Q: The target is a helix-hairpin-helix DNA-binding motif class 1 domain-containing protein from Colwellia.

Target sequence: MKFISLKALSRLLLASCLVFTSHFALAEAKIPYEESAKQQVINLNNSTLDQLVTLKGIGQKKAEAILAYREQVGAFKSVDDLIKVKGIGEKVLMANKSRLRI

Starting minibinder: SRRGFLLREFARLRQQAGPEAARRYAEIERLLRRGGSRRIFQRVYRLLEQLPPSGSVRYLLTTIARYIAAA

The predicted pose of the binder on its target:
């Protein structure tokens, strides 16, 4: 450590910043994927049950009700149609609206 | 239709799965494209049982069991 000049250390930091940024992108913001995963938009018509249970106030039973609604009607016509699903009211819809799309 | 619903659900699962599970979902989709008979649903049920449990897998097993019972 004492044998590395400040300029050499600075250049090592810059080079490892490129690798390091890509490493920390995987660790904290991970691929745009991790940032997307925390605020990931969920398509009501192209989501699995495992994705639906990540919504606020939606566990296994409500997610099953969403899939049952999709089976019955074919597809949601709007995000607001989520309120038509058994057990999902306006409060749950509004809590998740920014994460939902068609 | 029941078959159409299952095809869409399995396609979604395949698109998110790792390579091994994706091959299994693709096999299920191929079976469902042949028809929607009780025998096909029974075969799909057996293939799906071999996959690791998940909320999606449990829901689809239950759904397919209902289709078999109603056929």
């Amino acid at each position: 450590m004492k044998f590395i000049s400040l300029k050499a250390l600075s250049r090592l930091l810059l080079a490892s910043c490129l690798v390091f940024t890509s490493h920390f992108a995987l660790a904290e913001a991970k691929i745009p994927y991790e940032e997307s995963a925390k605020q990931q938009v969920i398509n009501l018509n192209n989501s699995t049950l495992d994705q639906l249970v990540t919504l606020k106030g939606i566990g296994q039973k409500k997610a099953e009700a969403i899939l049952a609604y999709r089976e019955q009607v074919g597809a949601f016509k709007s995000v607001d149609d989520l309120i038509k699903v058994k057990g999902i009211g306006e409060k749950v819809l509004m809590a998740n609206k920014s994460r939902l799309r068609i | 239709s029941r078959r159409g619903f299952l095809l869409r659900e399995f396609a979604r699962l395949r698109q998110q799965a790792g390579p091994e599970a994706a091959r299994r979902y693709a096999e299920i989709e191929r079976l469902l494209r042949r028809g929607g008979s009780r025998r096909i649903f029974q075969r799909v049920y057996r293939l799906l049982e071999q996959l690791p449990p998940s909320g999606s897998v449990r829901y689809l097993l239950t759904t397919i069991a209902r289709y078999i019972a109603a056929a």

A: All structures and outcomes discussed here are computed predictions rather than laboratory measurements.

Q: What does Y59F, in the binder's helix 4, do to the starting design?

A: The variant is expected to be a stronger binder. Y59 rests against the target's L49, E64 and L67 and hydrogen-bonds to the backbone of A68. Phenylalanine gives up that bond but keeps the packing, which suggests that this leucine-lined patch values the ring more than the hydroxyl. Elsewhere, binder S56 loses a bond to the target's D50 backbone, and binder R58 comes near the like-charged target K61. Y59F is carried forward.

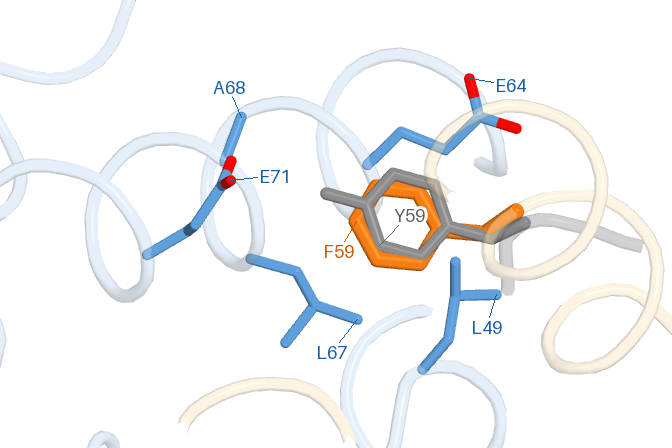
Y59F beside target L49, E64, L67, A68 and E71, with the old side chain gray, the new one orange and target residues blue. Dashes in these pictures mark polar contacts in a single prediction; the text goes by what most predictions agree on, which may be fewer bonds.

Q: What about F59L at the same position?

A: A much weaker binder is expected. The ring's packing against target L49, E64 and L67 gives way to a complex that cannot be placed reliably. Leucine is still hydrophobic, but may lack the broad, flat face this patch needs.

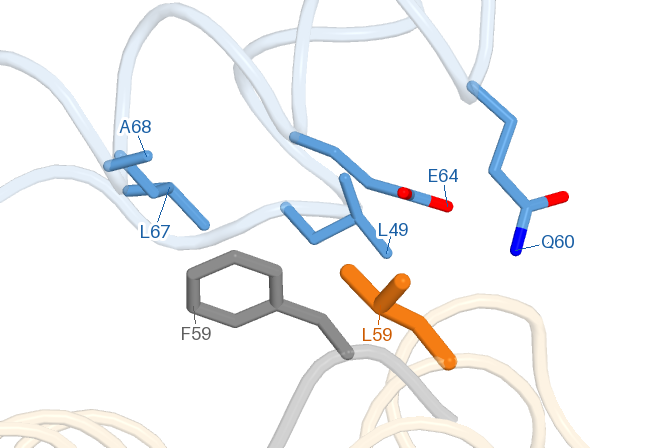
F59L with target L49, Q60, E64, L67 and A68.

Q: How does F5Y, in the binder's helix 1, fare?

A: It is expected to bind far more weakly than the best design so far. Both rings lie against target E71, and the added hydroxyl finds no partner on the target. The bond from binder G55's backbone to target Q60 disappears, as does the close approach of binder R58 to target K61. The binder may sit differently, but the contacts leave so large a drop unexplained.

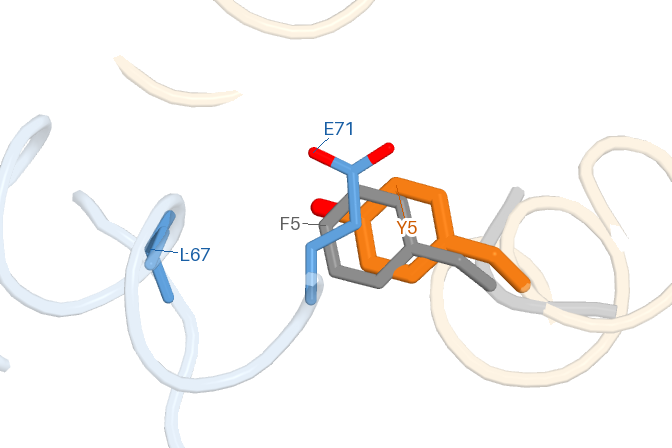
F5Y with target L67 and E71.

Q: And G55L, in helix 4?

A: This variant is expected to be a much weaker binder. Glycine's backbone hydrogen-bonds to target Q60, whereas leucine loses that bond and presses against target L49, V53 and Q60. Binder R58 also leaves the vicinity of target K61. Added hydrophobic contact is not always a gain: having no side chain probably lets glycine bring the helix close to the target.

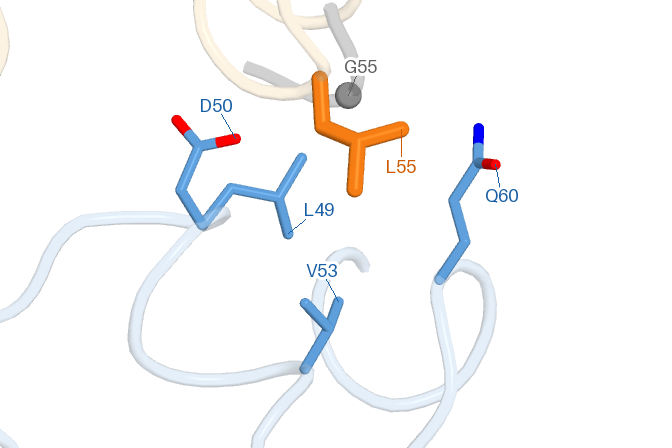
G55L with target L49, D50, V53 and Q60.

Q: What happens with F59P?

A: Binding is expected to be far weaker. No dependable arrangement of the two proteins emerges. Proline removes the ring that covers target L49, E64 and L67, and its lack of a backbone NH may also disrupt helix 4.

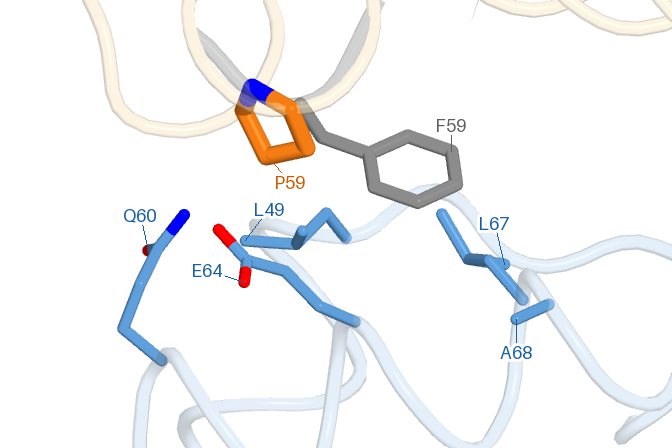
F59P laid onto the earlier design's pose, with target L49, Q60, E64, L67 and A68.

Q: What does Q16Y do in helix 1?

A: It is expected to make a much weaker binder. Glutamine hydrogen-bonds to the target's T48 and Q51, while the tyrosine variant has no trustworthy docked position. A bulky, rigid ring plausibly cannot stand in for a flexible amide at this polar spot.

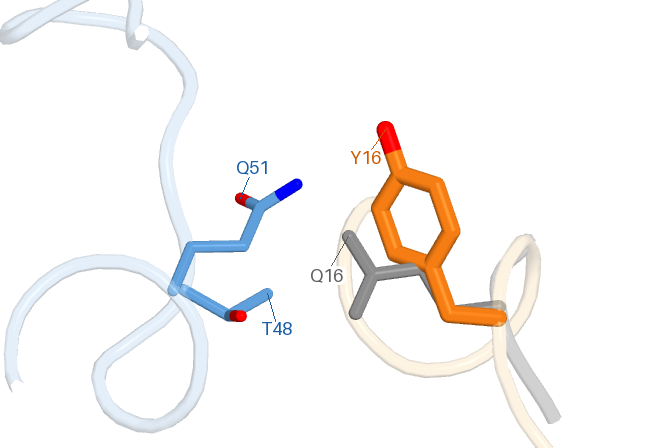
Q16Y laid onto the earlier design's pose, with target T48 and Q51.

Q: How about T62K, in helix 4?

A: A stronger binder is expected. Threonine makes no lasting contact with the target, but the longer, positively charged lysine forms a salt bridge with target E64. Binder R58 is also no longer close to target K61, so both added attraction and reduced repulsion may contribute. T62K joins Y59F in the best design so far.

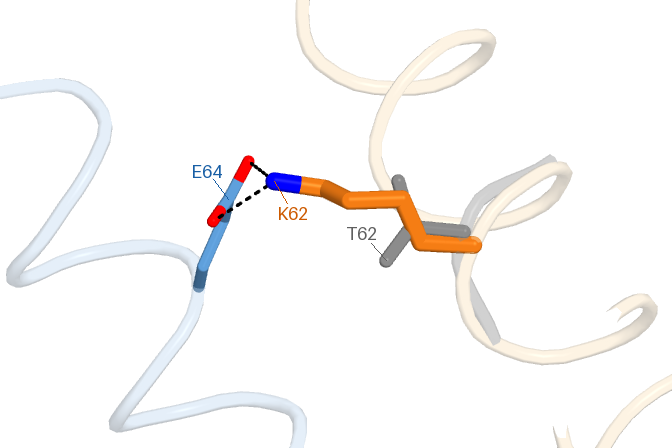
T62K with target E64.

Q: What comes of R12I, in helix 1?

A: The variant is expected to be a stronger binder. Arginine hydrogen-bonds to the target's N45 backbone and to N46, which it also packs against, but it sits near the positive charge of target R70. Isoleucine nestles against the loop at N46 and S47 without that repulsion, and binder F5 now reaches R70. These gains apparently outweigh losing arginine's bonds and two others, from binder Q16 to target T48 and from binder G55 to target Q60. R12I is kept.

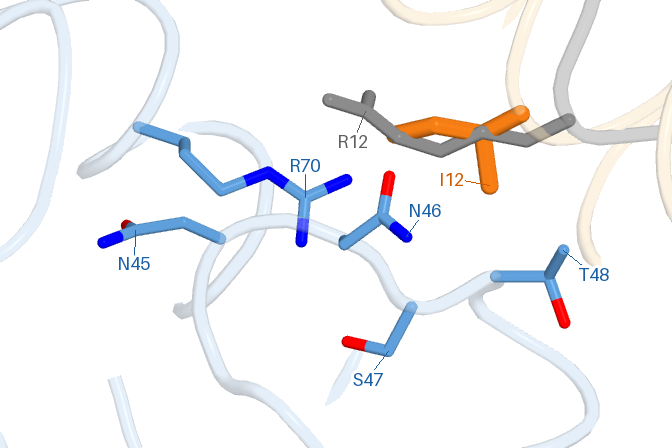
R12I with target N45, N46, S47, T48 and R70.

Q: And G4E, in the same helix?

A: It is expected to bind about as well as the best design so far. Neither glycine nor glutamate makes steady contact with the target, so the new charge seems to have nothing to act on. G4 stays.

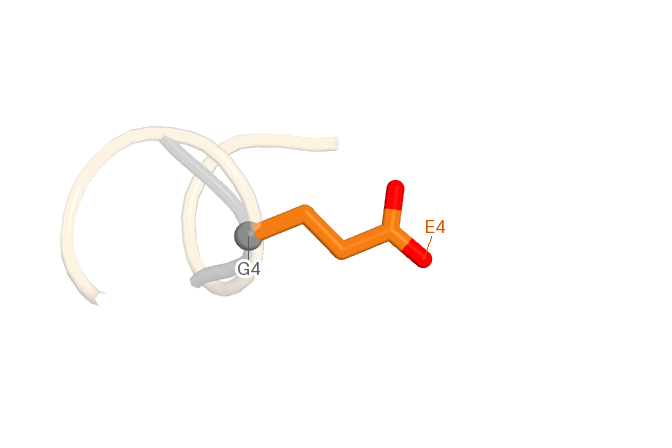
G4E, with no target residue close enough to be drawn.

Q: What is the effect of R58Y, in helix 4?

A: Little change in binding is expected. Arginine only grazes target Q60, and tyrosine only brushes Q60 and E64. The position appears too peripheral for a ring to add useful packing, and the substitution is not adopted.

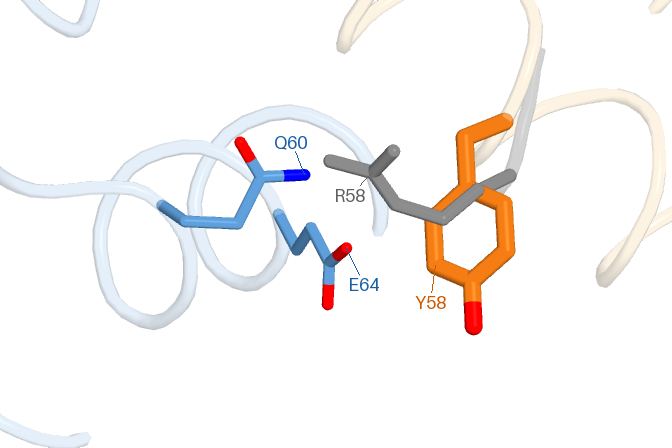
R58Y with target Q60 and E64.

Q: How does S56K, also in helix 4, turn out?

A: A far weaker binder is expected. Serine hydrogen-bonds to the backbone of target L49 and to D50, and with lysine the binder has no reliable placement. Although lysine could in principle pair with the acidic D50, it is probably too long for a spot where a small hydroxyl meets the target's backbone.

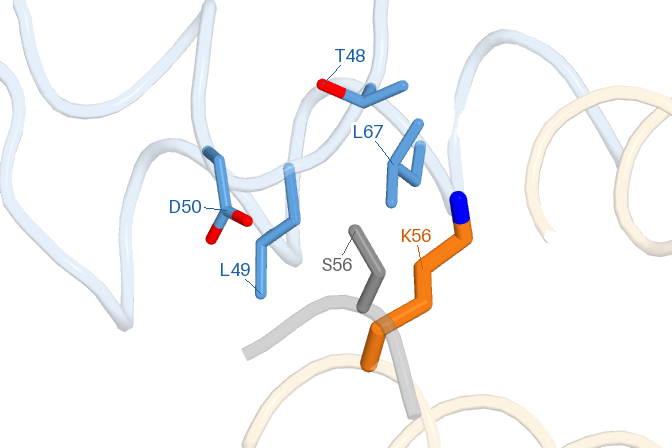
S56K with target T48, L49, D50 and L67.

Q: What about F5W?

A: This variant is expected to bind much more weakly. Binder F5 now lies against both R70 and E71 of the target, whereas tryptophan keeps only E71. The larger ring system may fit poorly across these two side chains.

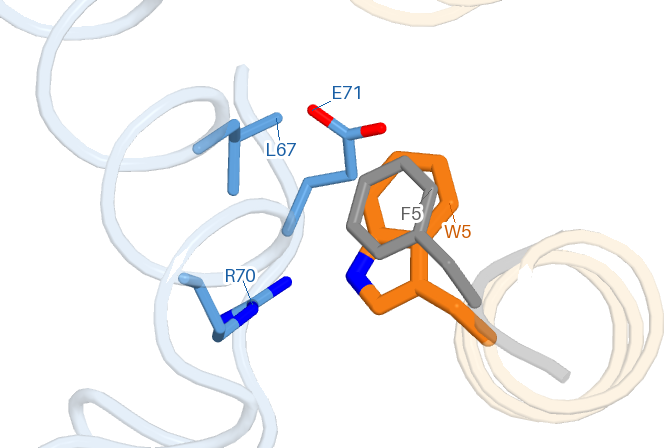
F5W with target L67, R70 and E71.

Q: And F5L?

A: It too is expected to be a much weaker binder. Leucine keeps the contact with target E71 and loses R70. Taken with tyrosine and tryptophan, this suggests that the site depends on phenylalanine's particular shape more than on hydrophobicity or aromaticity alone.

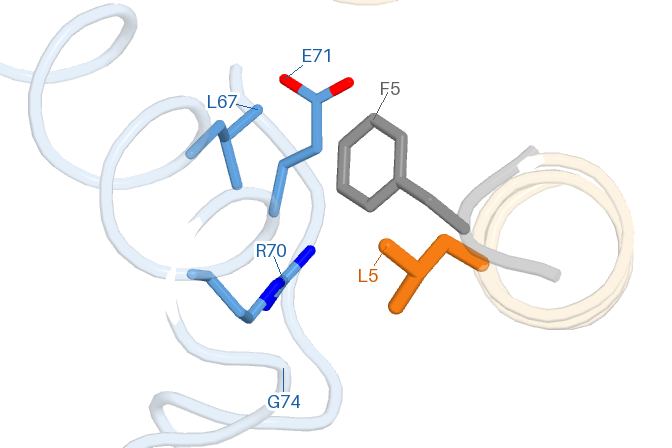
F5L with target L67, R70, E71 and G74.

Q: How does F59L behave now that the binder carries K62 and I12?

A: Again, a far weaker binder is expected. This time the complex can be placed, and leucine touches target E64 and L67 but misses L49, which phenylalanine reaches. That supports the idea that this position needs a side chain broad enough to span the patch.

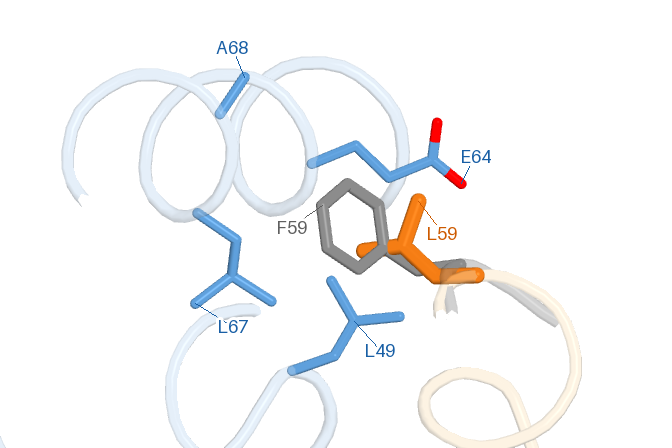
F59L with target L49, E64, L67 and A68.

Q: What does F59W do there?

A: Binding is expected to be roughly unchanged. Tryptophan covers target L49, E64 and L67 as phenylalanine does, consistent with a preference for an aromatic ring. Binder F5 loses its contact with target R70 at no clear net cost, so that loss alone may not explain the F5W and F5L outcomes. F59 is retained.

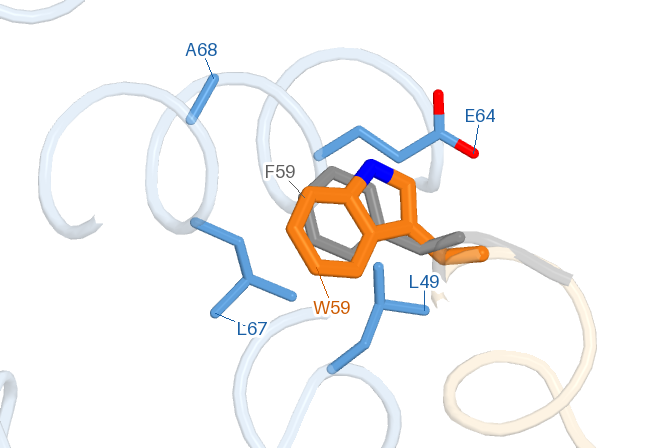
F59W with target L49, E64, L67 and A68.

Q: What happens with E9M, in helix 1?

A: The variant is expected to be a much weaker binder. Glutamate forms a salt bridge with target R70. Methionine trades it for packing against target L67, and binder Q16 loses its hydrogen bond to target Q51. The new hydrophobic contact seems a poor replacement for these polar pairings.

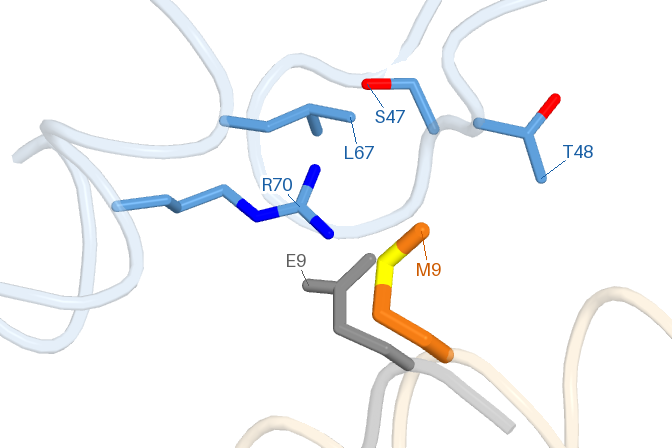
E9M with target S47, T48, L67 and R70.

Q: How about K62N?

A: It is expected to be a binder of similar strength. Asparagine loses lysine's salt bridge to target E64 and makes no steady contact of its own, but binder R58 now pairs with E64. That may compensate, suggesting that the positive partner can come from either position. The best design so far keeps K62.

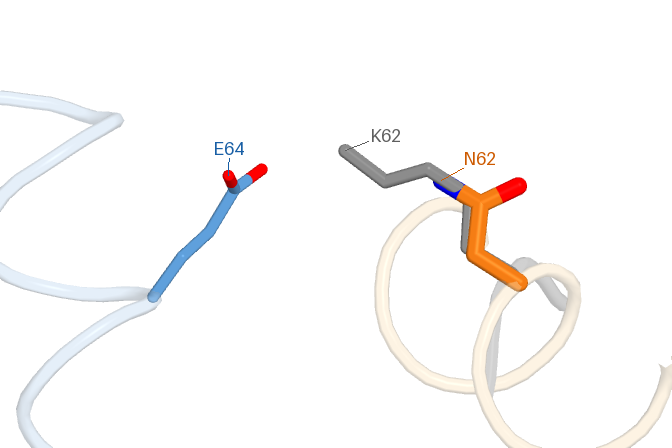
K62N with target E64.

Q: And S56Q?

A: Much weaker binding is expected. In place of serine's hydrogen bonds to target D50 and the L49 backbone, there is no credible bound arrangement. Glutamine can hydrogen-bond too, so its resemblance to the lysine outcome points to length as the likely problem.

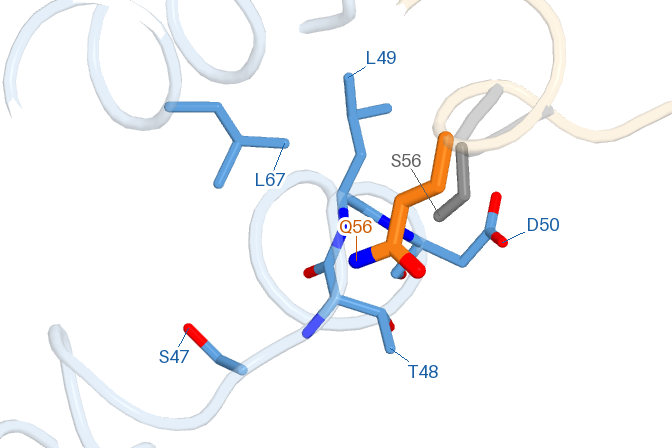
S56Q laid onto the earlier design's pose, with target S47, T48, L49, D50 and L67.

Q: What is the result of F5K?

A: A far weaker binder is expected. Lysine packs against target E71 and hydrogen-bonds to its backbone, but loses phenylalanine's contact with R70 and forms no salt bridge. Binder Q16 gains a bond to the target's N46 backbone, while binder Y67 stops packing against E71. The extra hydrogen bonds apparently cannot replace the fit of the phenyl ring.

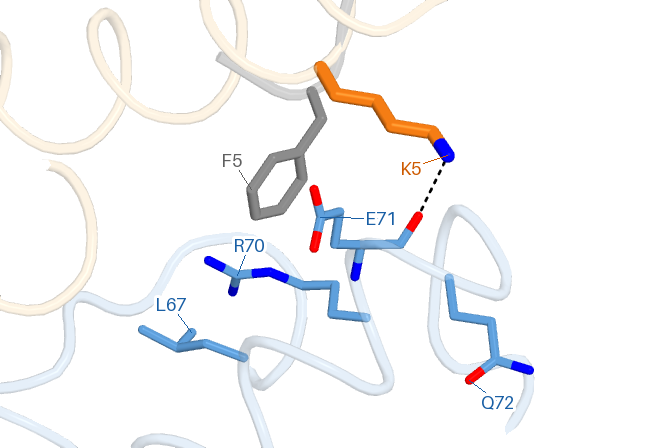
F5K with target L67, R70, E71 and Q72.

Q: Which design is best overall?

A: The one carrying R12I/Y59F/T62K, which is expected to be a much stronger binder than the starting design and has a confidently predicted interface.

Its sequence: SRRGFLLREFAILRQQAGPEAARRYAEIERLLRRGGSRRIFQRVYRLLEQLPPSGSVRFLLKTIARYIAAA

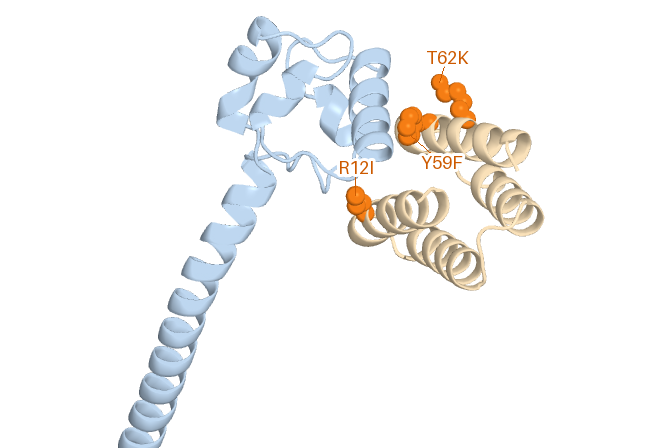
The whole final complex, with the target pale blue, the binder pale orange and the side chains that differ from the start as orange spheres.

Q: What does this target want from a binder?

A: The predictions favor two binder helices with closely fitted side chains. On helix 4, position 59 needs an aromatic ring across target L49, E64 and L67. Phenylalanine and tryptophan do about equally well, tyrosine less well, and leucine and proline poorly. Positions 55 and 56 are best kept small, with glycine's backbone bonding to target D50 in the final design and serine bonding to D50 and the L49 backbone. A positive partner for target E64 appears useful, whether K62 or R58. Binder R66 and Y67 engage target E71, though neither is varied here.

On helix 1, the predictions favor phenylalanine at 5 against target R70 and E71, glutamate at 9 to pair with R70, isoleucine at 12 against the N46 and S47 loop, and glutamine at 16 to bond with Q51. Binder L13, also untested, rests on target T48. The substitutions tried at 4 and 58 make little predicted difference.

The predictions argue against bulk at 55 or 56, tyrosine at 16, any of the tested replacements for F5, giving up the E9 salt bridge, and placing a positive charge next to the target's R70.